Mutating a minibinder against a DUF3168 domain-containing protein

The target is a DUF3168 domain-containing protein from Actinomycetes, possibly a single domain of the full protein. Its binding site is built mainly from strands and loops, with a short stretch of helix.

Target sequence: MLLGSKRHPAVSVIVTYLAPKISVPIMNHAPANRPDSFVRVTRVGGVKKNIVTDGPMLTFECWHPVSAEALSMQILDLLENAPGEAVDYLGDDGKPHKAWLAFYEEVGAPTQHPDPEVPQTDRWVLTARLGISTNL

The binder has 90 residues in three helices and starts from this sequence: HEEEEELEEVKEAFDEVLSDYYKIKKVMRKHGKDNKDASKLVKKHFKKSKKLLQEIQDTEDPEEIRKKMEKLKDFFREAVREFKKVLKSQ

Backbone model:
């Protein structure tokens, strides 16, 4: 009988981890009522590594009305220190779940990436691959 | 079935390893600011821990994963011992 370990929802895990550590909103989509500064997290790929670890690849868009560089560097620092941390997140079933952040890999360093549709607001983007423990 | 039990055991062992890493990380962050040598040692230990976790993530065979977890546990014990020694020598 084949039993595959299950993956945690990576965006939910990382948003839960980061939200209490930053002073700006963090979310998985662009809000209708756009804050002056915020971080948007998008899963852009990644594969399950093995039975104990998932390897999601996530993009972090950091927005700021003047310069998003400092915010993006703050996110980078938090991600570099994430391995060895536990995250208690709320699942879609309304129940608490625990995931472990086991690994960090820089895929794309923070880079200024203006959005031509929003020229008045600065955007910096970084991409990381995270190791997140699996669930049974 | 026995295969399901082995996978559960490997998963539980990994959770235990990550729990140990979490505890060690908290202690080293708390006391790693006490002097320059402690701070340097914390960086060295975290770099190696991340490398060993990467090796585990890149391993498919559950028995080999278990062996690498034991290697990481051994490293944690050594790292704690070394860290205590540096703190005492100030």
């Amino acid at each position: 009988m084949l039993l595959g370990s299950k993956r945690h929802p990576a965006v939910s895990v990382i948003v839960t981890y980061l939200a209490p550590k930053i002073s700006v909103p963090i979310m998985n989509h662009a809000p209708a009522n756009r804050p002056d500064s915020f971080v948007r997290v998008t899963r852009v790929g990644g594969v399950k590594k093995n039975i104990v670890t998932d390897g999601p690849m996530l993009t972090f868009e950091c927005w700021h009305p003047v310069s998003a560089e400092a915010l993006s560097m703050q996110i980078l620092d938090l991600l570099e220190n994430a391995p060895g941390e536990a995250v208690d997140y709320l699942g879609d079933d309304g129940k608490p779940h625990k995931a472990w952040l086991a690994f960090y890999e820089e895929v794309g360093a923070p880079t200024q990436h203006p959005d031509p549709e929003v020229p008045q607001t600065d955007r910096w983007v970084l991409t990381a691959r995270l190791g997140i423990s699996t669930n049974l | 079935h026995e295969e399901e039990e082995e996978l559960e055991e490997v998963k539980e062992a990994f959770d235990e390893v990550l729990s140990d890493y979490y505890k060690i990380k908290k202690v080293m962050r708390k006391h790693g600011k006490d002097n320059k040598d402690a701070s340097k040692l914390v960086k060295k230990h975290f770099k190696k821990s991340k490398k060993l976790l990467q090796e585990i993530q890149d391993t498919e065979d559950p028995e080999e994963i278990r062996k690498k977890m034991e290697k990481l546990k051994d490293f944690f014990r050594e790292a704690v011992r070394e860290f205590k020694k540096v703190l005492k020598s100030q």

All structures and effects on binding described here are computed estimates, and none has been tested experimentally. Each design adds mutations to the parent, meaning the best binder so far. Mutations always refer to the binder.

Design 1 is Leu7Ala + Tyr21Phe + Lys50Ile + Ile65Glu. On the target, Leu7 rests against Leu3 and Ile51, Tyr21 against Pro83 and Gly84, and Ile65 against Asn50, while Lys50 only grazes Glu80 and Phe103. The predicted interface is far worse than the parent's, and the mutations are dropped. No reliable bound arrangement emerges. Putting a charge in place of the nonpolar Ile65 may be costly, but any of the four could be responsible.

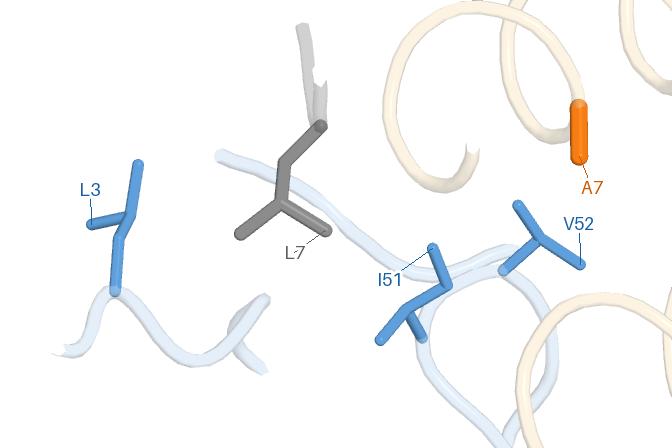
Leu7Ala is overlaid on the parent's pose near target Leu3, Ile51 and Val52, with the old side chain gray, the new one orange and target residues blue. Here and below, any dashes link polar atoms that lie close in one sampled model; the description keeps to bonds found in a majority of the models.

Design 2 is Tyr21Ala + Lys25Glu. Tyr21 covers target Pro83 and Gly84, while Lys25 hydrogen-bonds to the backbone of target Asn81 and Pro83 and forms a salt bridge with Glu85. With these mutations, predicted binding appears greatly diminished, so the parent stays. The model cannot place the binder with confidence. Alanine removes a ring, and glutamate would bring a negative charge to backbone oxygens and an acid, both plausible losses.

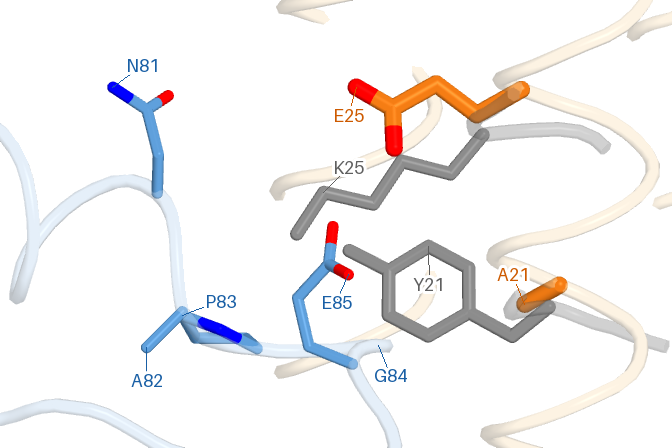
Lys25Glu and Tyr21Ala are overlaid on the parent's pose beside target Asn81 through Glu85.

Design 3 is Glu8Tyr + Lys25Tyr. Glu8 touches target Leu136, and Lys25 links target Asn81, Pro83 and Glu85. Introduced into this binder, the pair is a large predicted setback and is discarded. The pose is uncertain, but tyrosine probably cannot replace a charged amine that serves several oxygens at once.

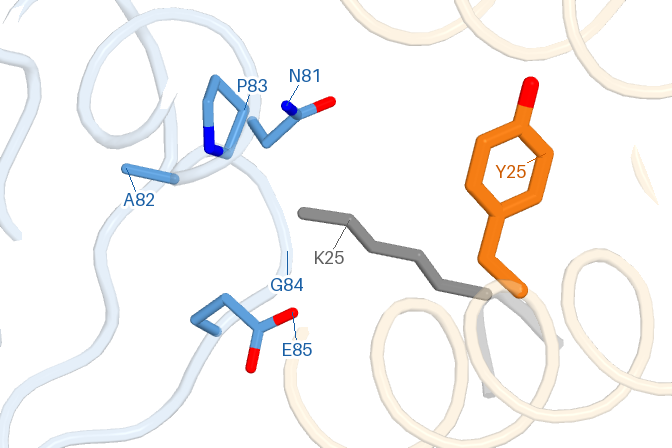
Lys25Tyr is overlaid on the parent's pose beside target Asn81 through Glu85.

Design 4 is Ser19Gln + Tyr22His + Gln54Tyr + Thr59Ile. On the target, Ser19 meets Trp100, Tyr22 meets Gly84, Glu85 and Trp100, and Gln54 meets Phe103, while Thr59 makes a backbone hydrogen bond to Asn50. If these mutations were made, binding would be expected to suffer badly, and none is kept. Without a trustworthy complex, the cause cannot be traced.

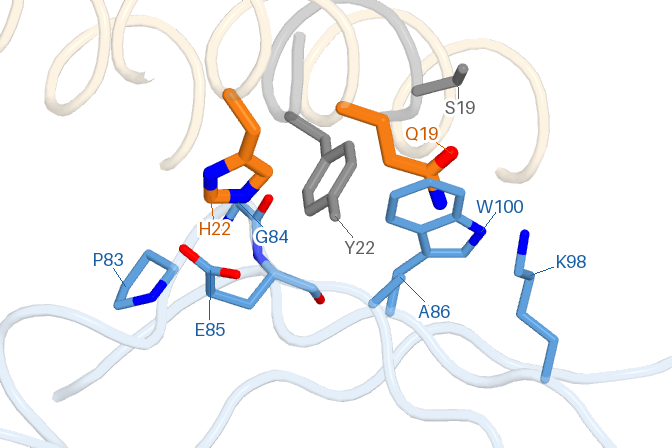
Tyr22His and Ser19Gln are overlaid on the parent's pose near target Gly84, Glu85 and Trp100.

Design 5 is Lys50Tyr + Asp58Gln + Thr59Asn + Pro62Ser. Lys50 has little contact, Asp58 pairs with target Lys49, Thr59 bonds through its backbone to target Asn50, and Pro62 leans on target Ile51. The modeled interface is much poorer than that of the parent, which stands. No dependable pose is found. Three mutations cluster around the binder's turn between helices 2 and 3, so they may disturb how it meets the target.

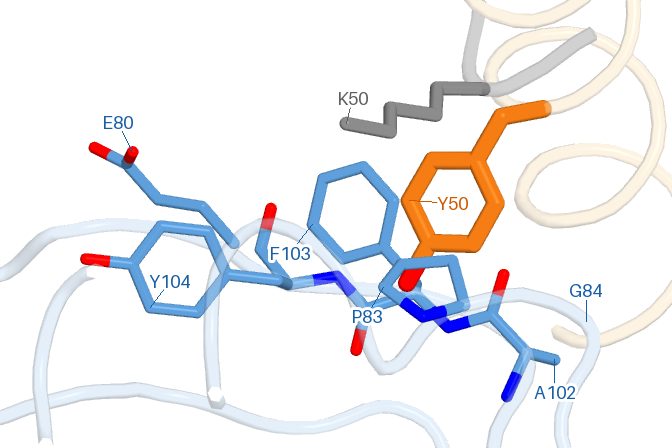
Lys50Tyr is overlaid on the parent's pose near target Glu80, Pro83, Phe103 and Tyr104.

Design 6 is Ser19Asn + Asp58Gln. Ser19 lies against target Trp100, and Asp58 forms the salt bridge with target Lys49. In their presence, computed binding appears diminished, and the pair is set aside. Asn19 still touches Trp100, but Gln58 finds no lasting partner. Losing the salt bridge with nothing in return is the likelier cause.

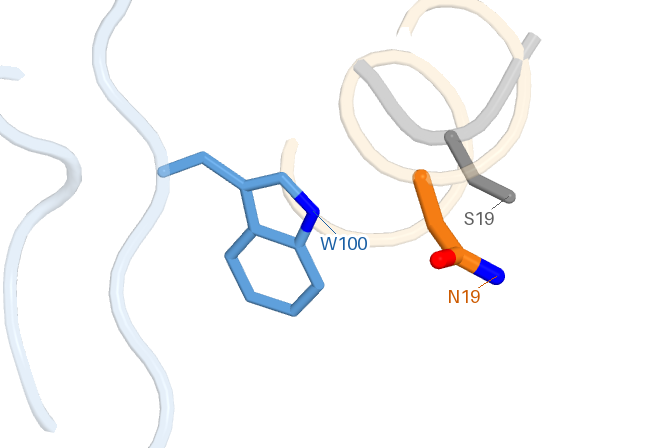
Ser19Asn is shown beside target Trp100.

Design 7 is Glu3Pro + Arg29Ile + Gln57Lys + Ile65Gln. On the target, Glu3 brushes Met1, Arg29 touches Asn81 and Ile65 touches Asn50. Gln57 sits against target Lys49, Thr53 and Phe103, with a backbone hydrogen bond to Asn50. The set is a severe setback for predicted binding and is not retained. The binder has no clear placement. Lys57 might be repelled by target Lys49, though the other mutations could matter as much.

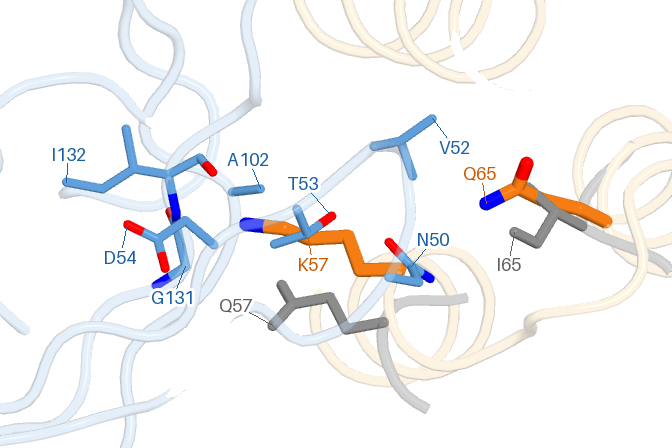
Gln57Lys and Ile65Gln are overlaid on the parent's pose near target Asn50, Val52, Thr53 and Asp54.

Design 8 is Asp15Ser + Lys25Ala. Asp15 hardly reaches target Trp100, whereas Lys25 holds its hydrogen bonds and its salt bridge to target Glu85. With these substitutions, binding would be expected to weaken sharply, so the parent remains. Again the pose is unresolved. Three different replacements of Lys25 now share this result, which suggests that the lysine is an anchor, although none is tested alone.

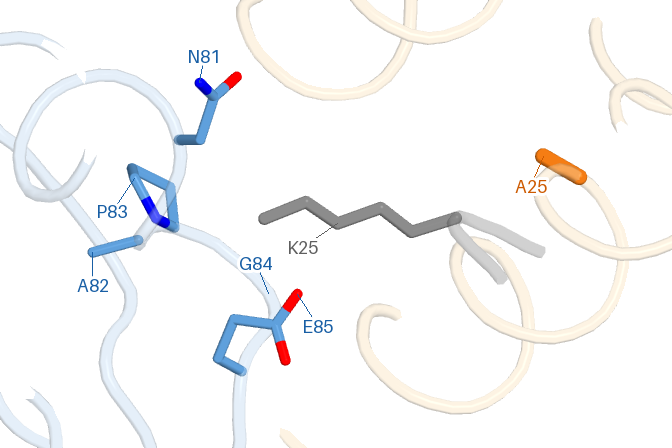
Lys25Ala is overlaid on the parent's pose beside target Asn81 through Glu85.

Design 9 is Leu7Gln + Asp58Tyr. Leu7 contacts target Leu3 and Ile51, and Asp58 pairs with target Lys49. The predicted interface is about equal to the parent's, and the mutations are not adopted. Gln7 keeps both contacts and adds a hydrogen bond to the Leu3 backbone. Tyr58 lies along Lys49 and hydrogen-bonds to target Glu105, while binder Leu18 loses target Ala102. Unlike Gln58, tyrosine finds new interactions, which may offset the missing salt bridge.

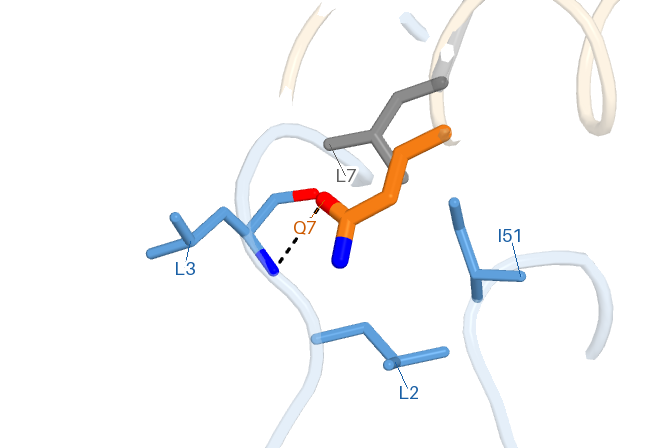
Leu7Gln is shown with target Leu2, Leu3 and Ile51.

Design 10 is Glu4Asp + Leu7Tyr + Asp15Glu + Ile56Pro. On the target, Glu4 skims Met1 and Leu3, Leu7 meets Leu3 and Ile51, Asp15 skims Trp100, and Ile56 makes a backbone hydrogen bond to Asn50. Modeled binding appears drastically reduced, and the set is dropped. No convincing complex forms. Proline is a natural suspect, since it lacks a backbone NH and could distort helix 2 where it meets the target.

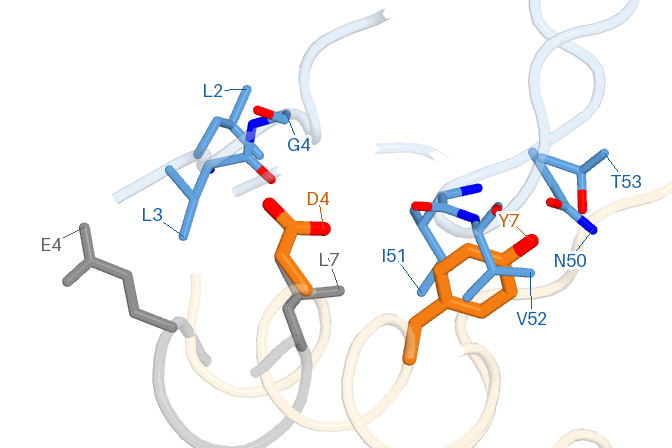
Leu7Tyr and Glu4Asp are overlaid on the parent's pose near target Leu2, Leu3 and Ile51.

Design 11 is Leu7Glu + Lys50Asn. Leu7 rests on target Leu3 and Ile51, and Lys50 is only just within reach of target Glu80 and Phe103. Introduced together, they are a predicted improvement, and this design becomes the parent. Glu7 retains only Ile51, while the binder's new Asn50 settles against target Pro83. Binder Lys11 gains target Asn135, and Tyr22 trades target Gly84 for Ala86. A short, neutral side chain may fit position 50 better, but the contacts do not clearly explain the gain.

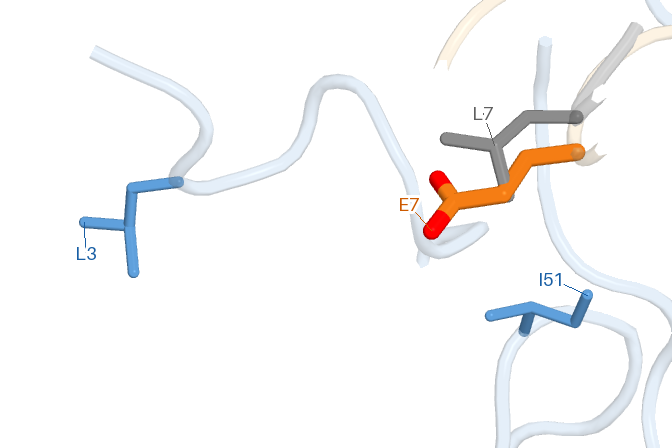
Leu7Glu is shown with target Leu3 and Ile51.

Design 12 is Gln57Phe + Ile65Leu. In the new parent, Gln57 touches target Lys49, Thr53 and Phe103, and Ile65 touches target Ile51. If both were made, binding would be expected to improve, and both are carried forward. Phe57 keeps those neighbors, adds target Asp54, Gly55 and Arg129, and makes a backbone hydrogen bond to target Asn50, which Leu65 also contacts. The ring probably fills space that glutamine leaves open, though Leu65 may share the credit.

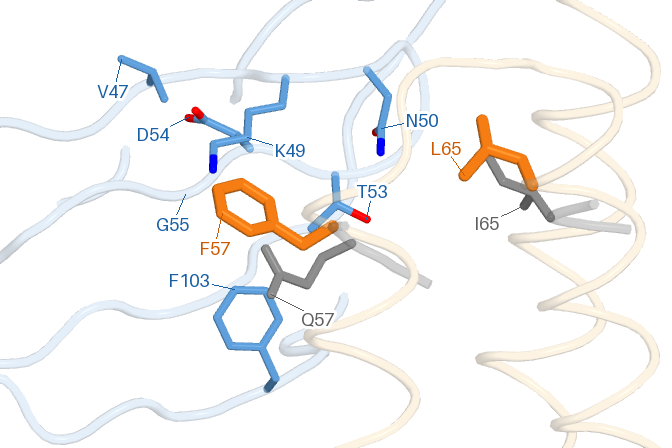
Gln57Phe and Ile65Leu are shown among target Lys49, Asn50, Thr53, Asp54, Gly55 and Phe103.

Design 13 is Asn50Ala + Thr59Val. Binder Asn50 now lies against target Phe103 and hydrogen-bonds to the Tyr104 backbone, while Thr59 bonds through its backbone to the target's own Asn50. The computed interface is far worse than the parent's, so neither mutation stays. Val59 preserves its backbone bond, but Ala50 touches only target Pro83. The lost bond to Tyr104 is a likely cause, although removing the threonine hydroxyl could also unsettle the binder's loop.

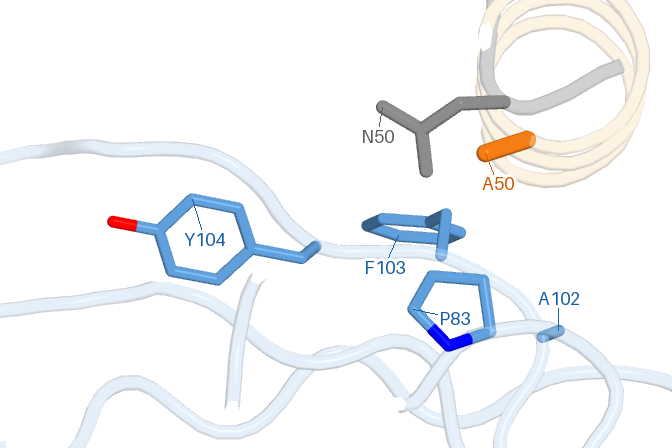
Asn50Ala is shown with target Pro83, Ala102, Phe103 and Tyr104.

Design 14 is Leu18Met + Ser19Lys + Tyr21Phe + Tyr22His. Leu18, Ser19 and Tyr22 all touch target Trp100, with Leu18 also reaching Ala102, and Tyr21 covers target Pro83 and Gly84. With these mutations, predicted binding appears enhanced, and all four enter the parent. Those contacts persist, and His22 adds a hydrogen bond to the Gly84 backbone. Binder Asp15 now hydrogen-bonds to Trp100 and Phe14 gains target Ser133 and Leu136, while some contacts nearer the binder's N-terminus lapse. The middle of helix 1 seems to seat better. Tyr21Phe and Tyr22His also appear in designs 1 and 4, so a poor combination need not condemn each member.

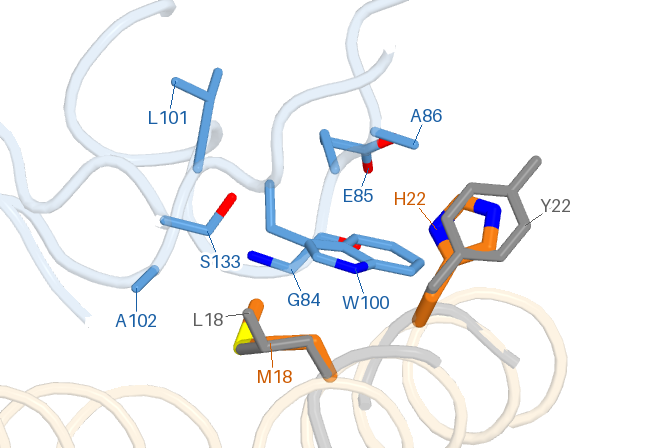
Tyr22His and Leu18Met are shown near target Gly84, Glu85, Trp100 and Ala102.

Design 15 is Arg29Glu + Leu53Arg. Arg29 hydrogen-bonds to target Asn81, and Leu53 sits on target Ala102 and Phe103. The pair is a predicted setback and is left behind. Glu29 lands near the like charge of target Glu85. Arg53 bonds to the Ala102 backbone but gives up the nonpolar packing, and binder Asn50 loses target Phe103 and Tyr104. Repulsion and poorer packing may both contribute.

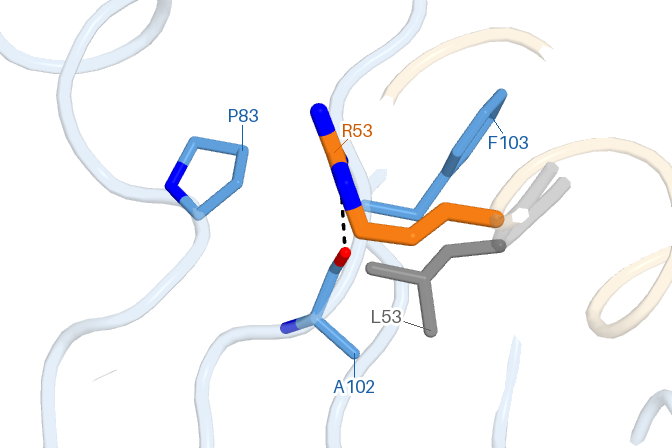
Leu53Arg is shown with target Pro83, Ala102 and Phe103.

Design 16 is Phe21Trp + Asn50Ile. Phe21 covers target Pro83 and Gly84, and binder Asn50 engages target Phe103 and the Tyr104 backbone. Were these made, binding would be expected to fall steeply, and the parent is kept. Trp21 hydrogen-bonds to the Pro83 backbone and still touches Gly84, but Ile50 contacts only Pro83, and binder Leu53 loses target Ala102. As in design 13, a nonpolar side chain at position 50 forfeits the Tyr104 bond, which may matter here alongside the bulkier ring.

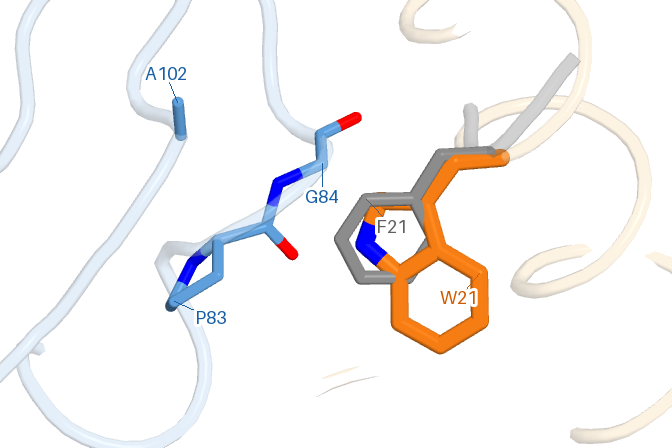
Phe21Trp is shown with target Pro83, Gly84 and Ala102.

Design 17 is Lys19Ile + Leu65Phe. Lys19 lies against target Trp100, and Leu65 against target Asn50. The predicted interface is worse than the parent's, and the pair is not kept. Ile19 still meets Trp100 and Phe65 adds target Val52, but binder Asp15 loses its Trp100 hydrogen bond, and both it and Phe14 lose target Leu136. Either mutation may nudge helix 1, costing more than the added contacts return.

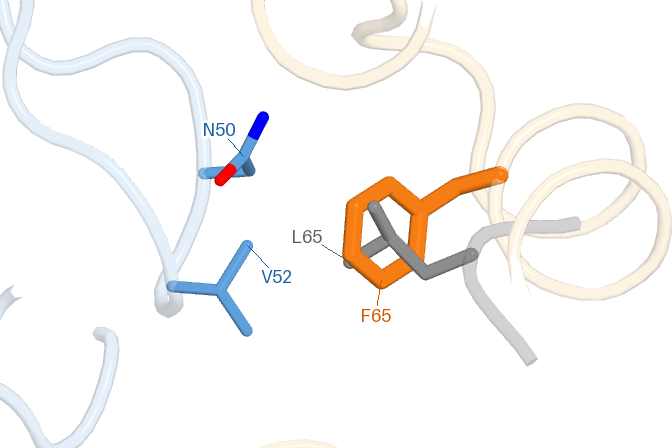
Leu65Phe is shown with target Asn50 and Val52.

The best binder overall is design 14, which carries Leu7Glu + Leu18Met + Ser19Lys + Tyr21Phe + Tyr22His + Lys50Asn + Gln57Phe + Ile65Leu. It is predicted to bind far better than the starting design, with a confidently modeled interface.

Final sequence: HEEEEEEEEVKEAFDEVMKDFHKIKKVMRKHGKDNKDASKLVKKHFKKSNKLLQEIFDTEDPEELRKKMEKLKDFFREAVREFKKVLKSQ

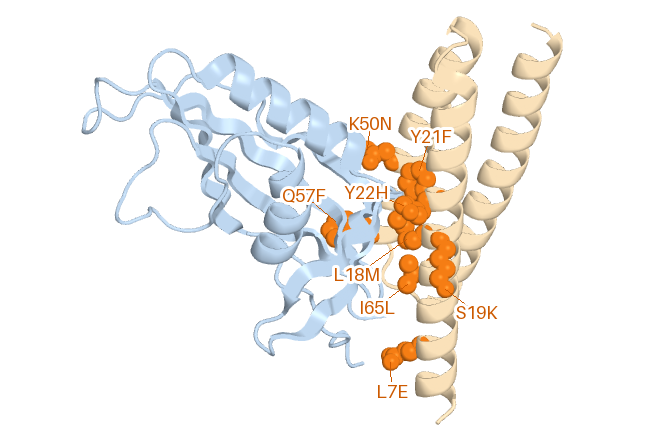
The final complex is shown with the target pale blue, the binder pale orange and the side chains that differ from the start as orange spheres.

The predictions favor a binder that combines snug packing with hydrogen bonds to the target's exposed backbone, though mutations tested in groups leave individual roles inferred. On helix 1, they favor Lys25 facing target Asn81, Pro83 and Glu85, with Arg29 nearby. They also favor a phenylalanine-sized ring at 21 over target Pro83 and Gly84, and Asp15, Met18, Lys19 and His22 around target Trp100. Binder Val10 and Phe14 cover the nonpolar target residues Ile51 and Val52, while position 7 tolerates polar side chains.

On helix 2, the predictions favor a small polar Asn50 bonding to the target's Tyr104 backbone, a nonpolar Leu53 on target Ala102 and Phe103, and an aromatic Phe57 between target Lys49 and Phe103. Position 58 does best with a side chain that engages target Lys49. Around the target's Asn50, they favor intact backbone bonds from binder positions 56, 57 and 59, and a medium-sized nonpolar residue at 65. They argue against replacing Lys25, placing acids near target Glu85, making position 50 nonpolar, putting proline in helix 2, and adding bulk that displaces existing contacts.